User: The target is a bacterial MmcQ-like protein: MNTQQAKDLCNSFPAAVEALHGPPSNILTYTVGGKHFAWFKTSEPEQWRFSFRATPERFLELTGMPGVKPARFMARYHWVTIVNVRAFPEDYLRELVQWSYERALASLSKTRQRALLAAIQA
The starting antibody Fv, with heavy (HC) and light (LC) chains each numbered sequentially, is: VH: EVQLVESGGGLVQPGGSLRLSCAASGFTISDYAMHWVRQAPGKGLEWVASIDLNYGSTYYADSVKGRFTISADTSKNTAYLQMNSLRAEDTAVYYCARNLGKYNPLFYFYYWGQGTLVTVSS VL: DIQMTQSPSSLSASVGDRVTITCRASQSSYGSLAWYQQKPGKAPKLLIYSDSLLISGVPSRFSGSRSGTDFTLTISSLQPEDFATYYCQQSSSYPKYYVTFGQGTKVEIK

Computed backbone of the complex, before any changes:
Amino acid sequence: MNTQQAKDLCNSFPAAVEALHGPPSNILTYTVGGKHFAWFKTSEPEQWRFSFRATPERFLELTGMPGVKPARFMARYHWVTIVNVRAFPEDYLRELVQWSYERALASLSKTRQRALLAAIQA
Amino acid sequence: EVQLVESGGGLVQPGGSLRLSCAASGFTISDYAMHWVRQAPGKGLEWVASIDLNYGSTYYADSVKGRFTISADTSKNTAYLQMNSLRAEDTAVYYCARNLGKYNPLFYFYYWGQGTLVTVSS
Amino acid sequence: DIQMTQSPSSLSASVGDRVTITCRASQSSYGSLAWYQQKPGKAPKLLIYSDSLLISGVPSRFSGSRSGTDFTLTISSLQPEDFATYYCQQSSSYPKYYVTFGQGTKVEIK
């Protein structure tokens, strides 16, 4: 998939919020209930590198793949960065991003999860 | 309200063919993955096939690959399972299901029909 | 492909009991796990997805968890309507799509 398709994927999840942050971070973030599940770098030299959270087991496997790196400053939390989304297997990227979204949703209180569940069912 | 109604089941001899239909209402099937899951009498659940109508991708269990074809007609809001070269072990209740969310590949079978019985017997 | 071994295959329990059902993956799972409830003559009902997320309207006495290759469904206080067969289900898209169910656990009244 291309960068726009990856943005569309992130925006497709129920209650997902896209936010653009200028300097110094220069990132386009995706949150659910205030919890981050993905982001893009928006400035050179790393423009449109795509980051999301993985399990510890997947983190080890993913960071061994070509074009996948530990995310800067977030590696201890098992975030990975895909250097070029166009070069990554499309169906696997969808699975990984959906998993990251679901982990962010699962980190919310049960009350907040219930509030968001109707949006998921719609 | 979301509903899925299977039809086309019946008695068929080994080597025969049947086409199952899954008529959907309350949502547009082109927005979702649609699935077939079967259950032999007194047995557990077995995934059969899936179609992602957003991307036109189809997926099959190894036990049915080459014999079964999943398809859809979006103008009729209906999914289909063409079953050829039927065997006694294909005897089951066939359920159609819709995925929980619009994006694959994490398959969660959220809405289910009530099933249609296929009996393969000589 | 990942095989899901569900245990026990059946159990007898009383109303109010804590019930635990386990699915074990044959190797590290890269997909998510779902839990389904099925009553005789009915279609399955999705209870839990992504290891631990409850579907809207599912009672809070149901919970799911994961530890490595072990996945657990817990019913904290069994109710009369919970007597059913339970299935776990995993899916994965890499290196190819596949979906597998556990063989089921029948929960019966004691």
């Amino acid at each position: 998939m291309n960068t726009q398709q990856a943005k569309d994927l992130c925006n497709s999840f129920p209650a997902a919020v896209e936010a653009l942050h200028g300097p110094p971070s220069n990132i386009l973030t995706y949150t659910v209930g205030g919890k981050h599940f993905a982001w893009f770098k928006t400035s050179e030299p790393e423009q449109w590198r795509f980051s999301f959270r993985a399990t510890p087991e997947r983190f080890l496997e993913l960071t061994g793949m070509p074009g996948v790196k530990p995310a800067r400053f977030m590696a201890r939390y098992h975030w990975v960065t895909i250097v070029n989304v166009r070069a990554f297997p499309e169906d696997y990227l969808r699975e990984l991003v959906q998993w990251s979204y679901e982990r962010a949703l699962a980190s919310l209180s049960k009350t907040r999860q219930r509030a968001l569940l109707a949006a998921i069912q719609a | 309200e979301v509903q899925l109604v299977e039809s086309g089941g019946g008695l068929v001899q080994p080597g025969g063919s049947l086409r199952l239909s899954c008529a959907a209402s309350g949502f547009t099937i082109s927005d979702y993955a649609m699935h077939w899951v079967r259950q032999a009498p007194g047995k557990g659940l077995e995934w059969v096939a899936s179609i992602d109508l957003n991307y036109g991708s189809t997926y099959y269990a190894d036990s049915v690959k080459g014999r079964f074809t999943i398809s859809a007609d979006t103008s009729k809001n209906t999914a289909y399972l063409q079953m050829n070269s039927l065997r006694a072990e294909d005897t089951a209740v066939y359920y159609c299901a819709r995925n929980l969310g619009k994006y694959n590949p994490l398959f969660y079978f959220y809405y289910w029909g009530q099933g249609t019985l296929v009996t393969v017997s000589s | 492909d990942i095989q899901m071994t569900q245990s026990p295959s059946s159990l007898s329990a009383s109303v109010g009991d804590r019930v635990t059902i386990t699915c074990r993956a044959s190797q590290s799972s890269y997909g998510s796990l779902a839990w389904y409830q099925q009553k005789p003559g009915k279609a399955p009902k999705l209870l839990i997805y992504s290891d631990s997320l409850l579907i809207s309207g599912v009672p809070s006495r149901f919970s799911g968890s994961r530890s490595g290759t072990d996945f657990t469904l817990t019913i904290s206080s069994l109710q009369p309507e919970d007597f059913a067969t339970y299935y776990c289900q995993q899916s994965s898209s890499y290196p190819k799509y596949y979906v597998t169910f556990g063989q089921g656990t029948k929960v019966e009244i004691k």

Reply: Every structure and effect described here is a prediction, with no binding measurements behind it.

User: The first trial changes LC serine 32 to tyrosine, leucine 53 to isoleucine and lysine 96 to serine. What happens?

Reply: It ranks far worse, with no reliable placement on the target. In the starting design, LC Leu53 in CDR-L2 rests against target Glu102, Leu105 and Ala106, LC Ser32 grazes target Trp99 and Glu102, and LC Lys96 has no lasting contact. No single edit can be blamed.

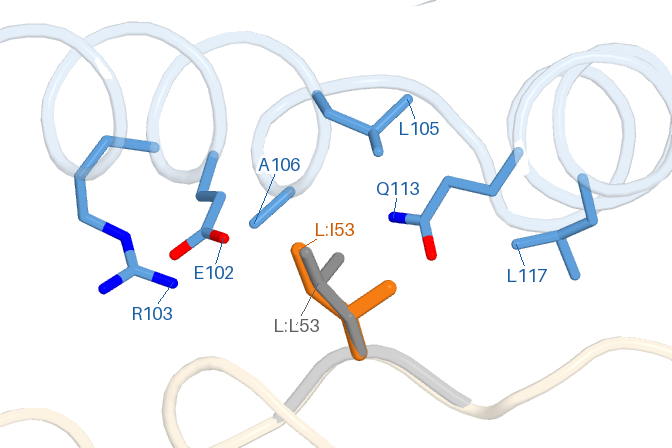
LC leucine 53 to isoleucine, overlaid on the earlier pose near target Glu102, Leu105 and Ala106, with the old side chain gray, the new orange and target residues blue. The close-ups each come from a single predicted structure, whose polar contacts are dashed; the text counts only contacts that most of the models share.

User: What about LC serine 32 to tyrosine with aspartate 51 to glutamate?

Reply: This is predicted to destabilize the complex greatly, leaving the pose uncertain. LC Asp51 forms a salt bridge with target Arg103, and glutamate keeps that charge. The bulky tyrosine in CDR-L1 may lack room beside target Trp99.

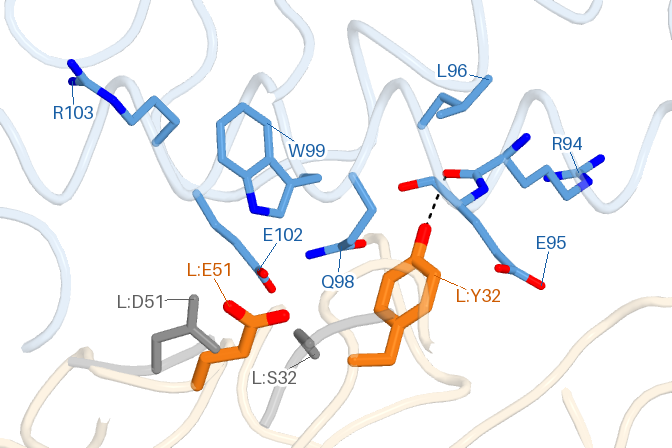
LC serine 32 to tyrosine and aspartate 51 to glutamate near target Trp99, Glu102 and Arg103.

User: And LC serine 52 to glutamate, leucine 53 to arginine and serine 93 to arginine?

Reply: The variant ranks far worse and has no dependable pose. LC Ser52 is peripheral, but LC Ser93 in CDR-L3 hydrogen-bonds to target Glu95 and the backbone of target Asp91. Arginine may be too long there, despite its complementary charge.

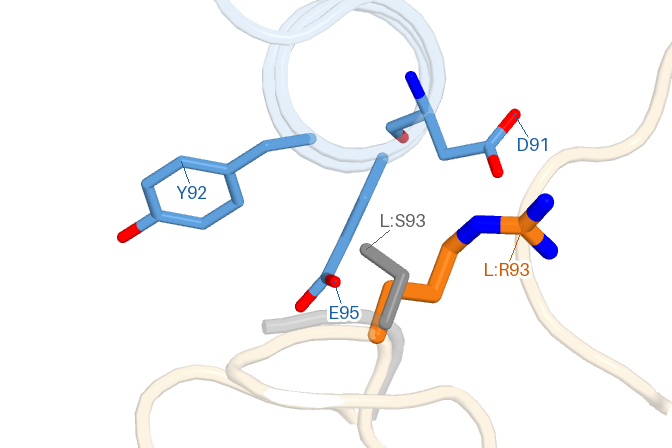
LC serine 93 to arginine, overlaid on the earlier pose near target Asp91, Tyr92 and Glu95.

User: Suppose HC leucine 106 goes to arginine and LC leucine 53 to isoleucine?

Reply: A large destabilization is predicted, with no settled pose. HC Leu106 in CDR-H3 lies against target Glu95, Gln98 and Trp99, a helical surface that may prefer a compact nonpolar partner. Reshaping LC Leu53 could also contribute.

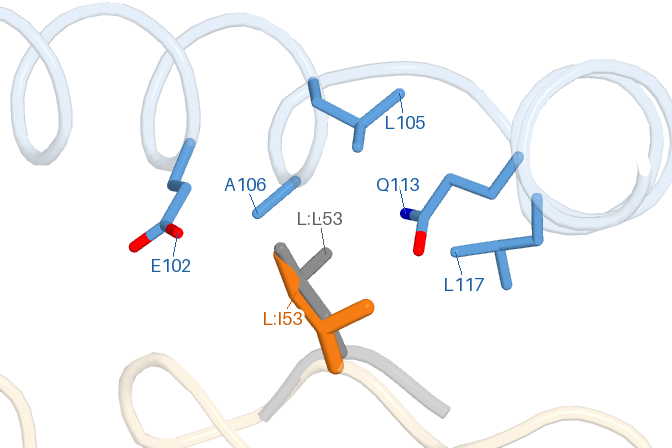
LC leucine 53 to isoleucine near target Glu102, Leu105 and Ala106.

User: How about HC asparagine 104 to glutamate, with LC tyrosine 49 to isoleucine and leucine 53 to methionine?

Reply: That ranks far worse, and its placement is unreliable. HC Asn104 only brushes target Arg94 and Gln98, while framework LC Tyr49 and LC Leu53 both lean on target Glu102. Changing both may disrupt that packing.

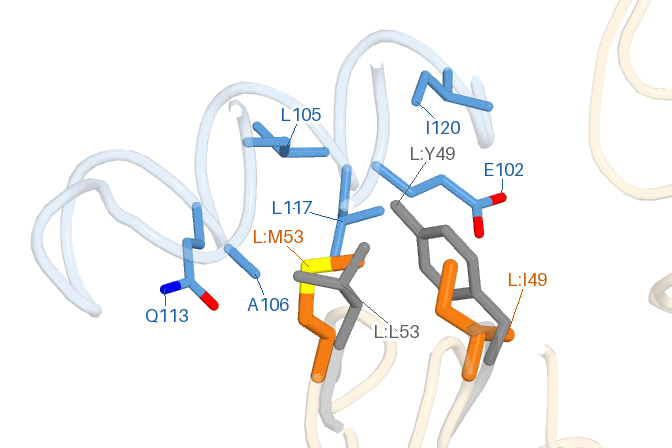
LC leucine 53 to methionine and tyrosine 49 to isoleucine near target Glu102, Leu105 and Ala106.

User: What of HC proline 105 to serine and leucine 106 to proline, plus LC serine 93 to tyrosine?

Reply: They are predicted to destabilize the complex severely, and no trustworthy pose emerges. All the original residues meet target Glu95. Moving the proline could reshape CDR-H3, and tyrosine may crowd the space LC Ser93 occupies.

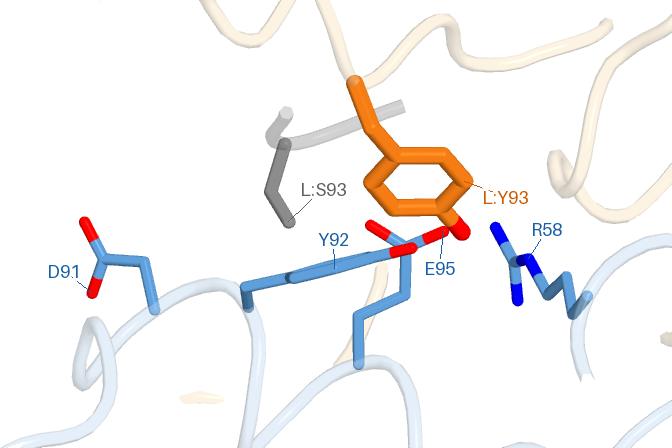
LC serine 93 to tyrosine, overlaid on the earlier pose near target Asp91, Tyr92 and Glu95.

User: Next is HC proline 105 to alanine, with LC aspartate 51 to glutamate and leucine 54 to glutamine.

Reply: This ranks far better and becomes the template. HC Ala105 keeps proline's contact with target Arg94, and the backbone at HC 105 and 106 now hydrogen-bonds to target Gln98, perhaps because the loop is less constrained. LC Glu51 trades the salt bridge to target Arg103 for a hydrogen bond to target Trp99, while LC Gln54 stays marginal. HC Tyr32 and Leu100 also gain contacts at the target's C-terminus. The credit cannot be divided, but Glu51 is evidently tolerable, which casts suspicion on LC Tyr32 earlier.

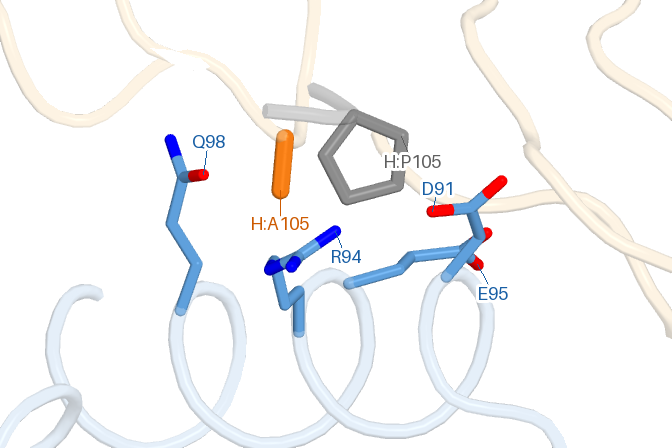
HC proline 105 to alanine near target Arg94, Glu95 and Gln98.

User: On that template, what about HC tyrosine 55 to valine and leucine 106 to isoleucine, with LC isoleucine 55 to asparagine?

Reply: The set is predicted to stabilize the complex and is carried forward. HC Ile106 preserves leucine's contacts, and LC Asn55 replaces nonpolar contact with a hydrogen bond to target Gln121, a natural pairing of amides. HC Val55 in CDR-H2 gives up tyrosine's contact with target Arg94, which appears dispensable.

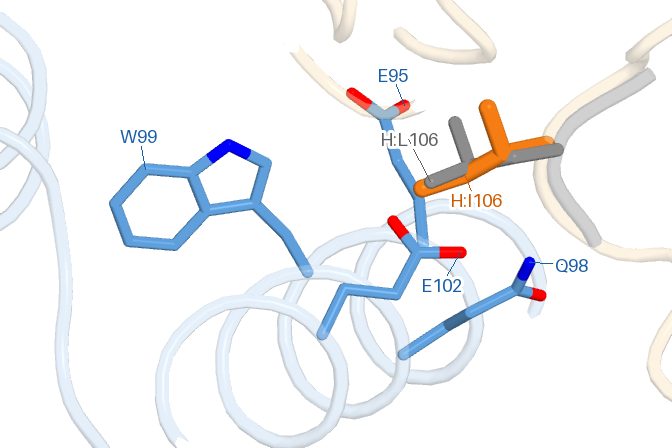
HC leucine 106 to isoleucine near target Glu95, Gln98 and Trp99.

User: And HC glycine 101 to leucine with tyrosine 108 to glutamate?

Reply: The pair ranks far worse than the template. HC Tyr108 in CDR-H3 covers and hydrogen-bonds to target Glu102, whereas glutamate puts a like charge beside it, so repulsion is a likely cause. HC Leu101 makes only glancing contacts.

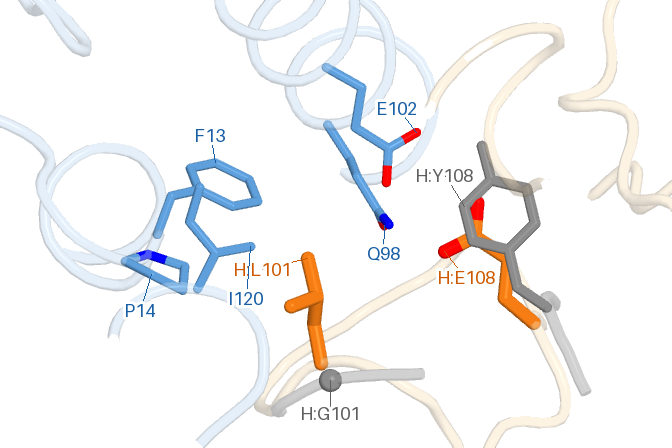
HC tyrosine 108 to glutamate and glycine 101 to leucine near target Gln98, Glu102 and Ile120.

User: What about HC isoleucine 106 to glutamate and LC tyrosine 30 to aspartate?

Reply: Strong destabilization is predicted, and the pose becomes uncertain. LC Tyr30 hydrogen-bonds to target Arg58 through its backbone, which aspartate could in principle retain. HC Glu106 would replace nonpolar packing with a negative charge near target Glu95, a plausible problem.

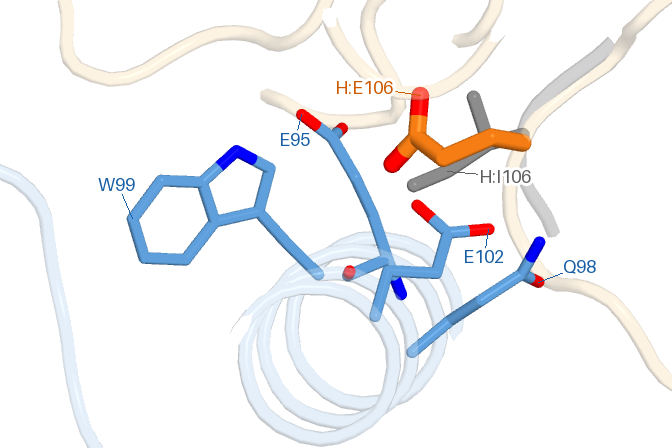
HC isoleucine 106 to glutamate, overlaid on the earlier pose near target Glu95, Gln98 and Trp99.

User: Then HC leucine 100 to glutamate, with LC serine 56 to glycine and tyrosine 97 to histidine?

Reply: It ranks about the same, so the template stays. HC Glu100 loses leucine's contact with target Ile120, and LC Gly56 loses a faint touch on target Leu117 and Gln121. LC His97 rests on target Asp91 as tyrosine does, suggesting either ring serves.

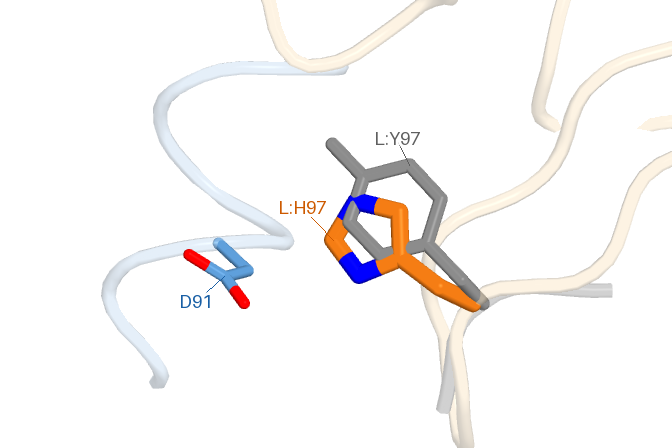
LC tyrosine 97 to histidine beside target Asp91.

User: How do HC tyrosine 103 to arginine, LC serine 50 to leucine and LC tyrosine 97 to leucine fare?

Reply: They rank far worse. LC Leu50 touches target Trp99 and Glu102 but loses serine's hydrogen bonds to target Glu102 and Arg103, probably a costly exchange. LC Leu97 leaves target Asp91, and HC Arg103 shifts from target Phe13, Pro14 and Gln98 toward target Ser12 and Arg94.

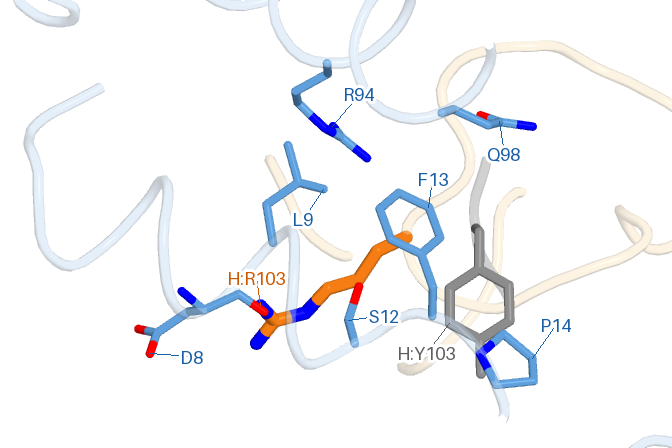
HC tyrosine 103 to arginine near target Ser12, Phe13, Pro14 and Arg94.

User: And HC leucine 100 to valine, with LC serine 93 to arginine and tyrosine 94 to tryptophan?

Reply: The complex is predicted to be greatly destabilized. LC Arg93 keeps only a backbone hydrogen bond to target Glu95, and CDR-L1 loses its bonds to target Arg58 and Glu61. LC Trp94 retains tyrosine's contacts with target Pro89 and Tyr92. HC Val100 leaves target Ile120, but that loss was tolerated before, so LC Arg93 is the likeliest cause.

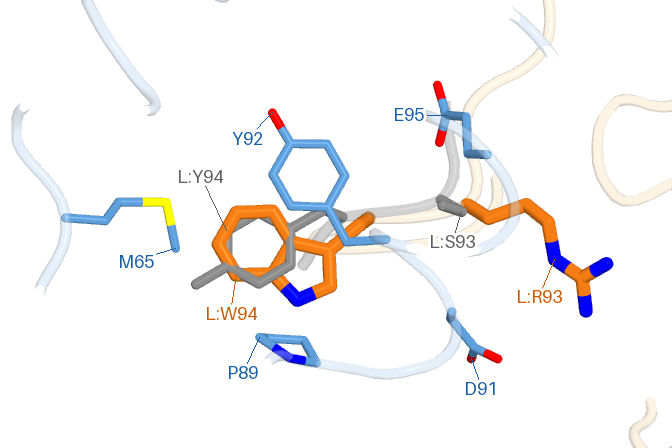
LC serine 93 to arginine and tyrosine 94 to tryptophan near target Pro89, Asp91, Tyr92 and Glu95.

User: What of HC alanine 105 to threonine and tyrosine 108 to isoleucine, plus LC leucine 53 to tyrosine?

Reply: This ranks far worse, without a credible pose. Isoleucine cannot supply HC Tyr108's side-chain hydrogen bond to target Glu102, and the larger residues at HC 105 and LC 53 may crowd the target's helix.

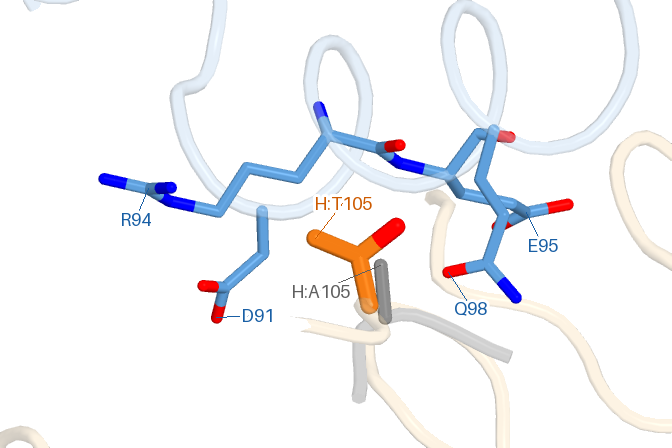
HC alanine 105 to threonine, overlaid on the earlier pose near target Arg94, Glu95 and Gln98.

User: Suppose HC tyrosine 103 goes to leucine and isoleucine 106 to proline?

Reply: That is predicted to destabilize the complex. HC Pro106 loses the contacts with target Glu95, Gln98 and Trp99, including the backbone hydrogen bond, which proline cannot donate. HC Leu103 touches target Ser12 instead of Phe13, Pro14 and Gln98.

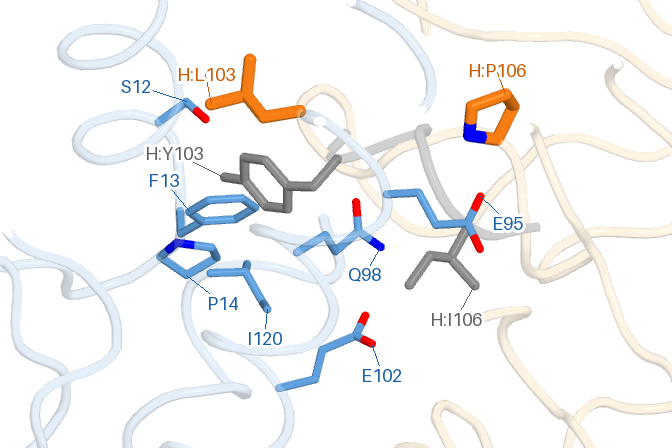
HC tyrosine 103 to leucine and isoleucine 106 to proline near target Ser12, Phe13, Glu95 and Gln98.

User: What about HC tyrosine 103 to alanine and LC tyrosine 30 to alanine?

Reply: The pair ranks better and becomes the template. HC Ala103 keeps only the contact with target Phe13. LC Ala30 merely skims target Arg58, whose backbone hydrogen-bond partner is now LC Ser29. LC Glu51 settles against target Trp99 and LC Ser56 bonds to target Gln121, while LC Arg66 loses a salt bridge to target Glu57. Less bulk may let the loops seat better, though the contacts do not clearly explain the gain.

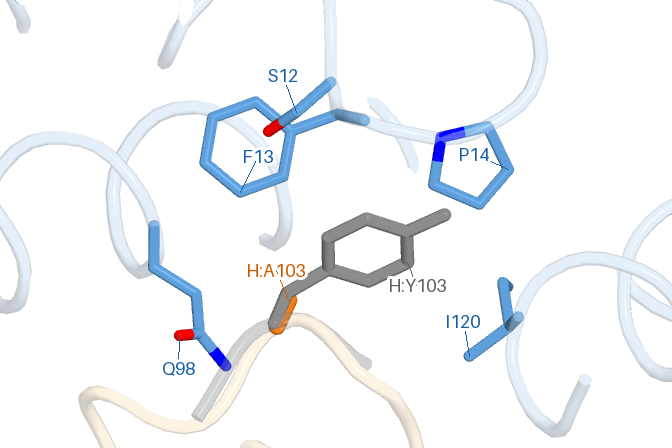
HC tyrosine 103 to alanine near target Ser12, Phe13 and Pro14.

User: And HC tyrosine 110 to arginine, with LC serine 28 to asparagine and serine 91 to tryptophan?

Reply: It ranks far worse, with no convincing placement. The edits put at risk hydrogen bonds from HC Tyr110 to target Gln121 and from LC Ser28 to target Glu61. Tryptophan may also be too large where LC Ser91 just reaches target Glu95.

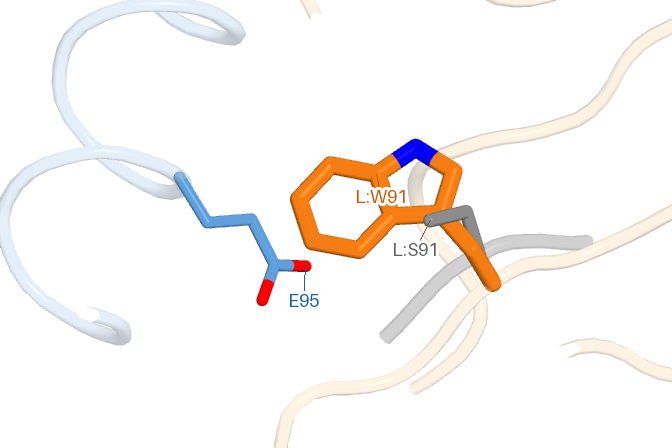
LC serine 91 to tryptophan, overlaid on the earlier pose near target Glu95.

User: Which design is best overall?

Reply: The current template, which ranks far better than the start and has a confidently predicted interface. It carries HC Val55, Ala103, Ala105 and Ile106, and LC Ala30, Glu51, Gln54 and Asn55.
Its sequence is: VH: EVQLVESGGGLVQPGGSLRLSCAASGFTISDYAMHWVRQAPGKGLEWVASIDLNVGSTYYADSVKGRFTISADTSKNTAYLQMNSLRAEDTAVYYCARNLGKANAIFYFYYWGQGTLVTVSS VL: DIQMTQSPSSLSASVGDRVTITCRASQSSAGSLAWYQQKPGKAPKLLIYSESLQNSGVPSRFSGSRSGTDFTLTISSLQPEDFATYYCQQSSSYPKYYVTFGQGTKVEIK

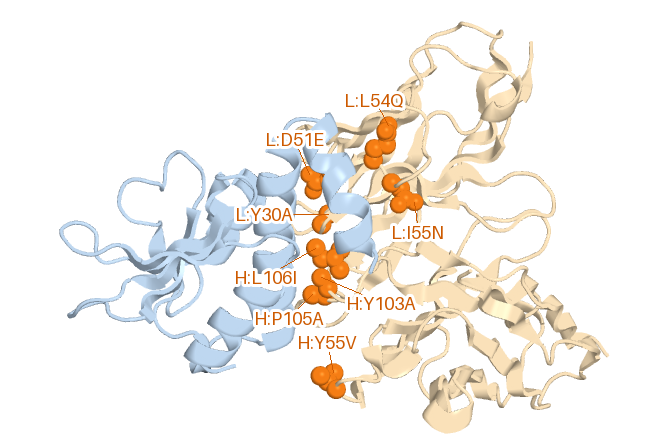
The whole final complex, with the target pale blue, the binder pale orange and the changed side chains as orange spheres.

User: What does this target want from a binder?

Reply: The predictions favor close contact along the target helix from Asp91 to Ala106, though grouped edits make each preference an inference. In CDR-H3, they favor alanine at HC 105 with its backbone bonded to target Gln98, isoleucine or leucine at HC 106 against target Trp99, and tyrosine at HC 108 for target Glu102.

On the LC, they favor serine at 93 for target Asp91 and Glu95, serine at 50 for target Glu102 and Arg103, and leucine at 53. LC Glu51 reaches both target Trp99 and Arg103 in the final model. At the edges, hydrogen-bonding side chains such as HC Tyr110 and LC Asn55 suit target Gln121, and alanine suffices at HC 103 and LC 30.

They argue against charge or proline at HC 106, an acid at HC 108, replacing LC Leu53, and bulky side chains at LC 32, 50, 91 and 93.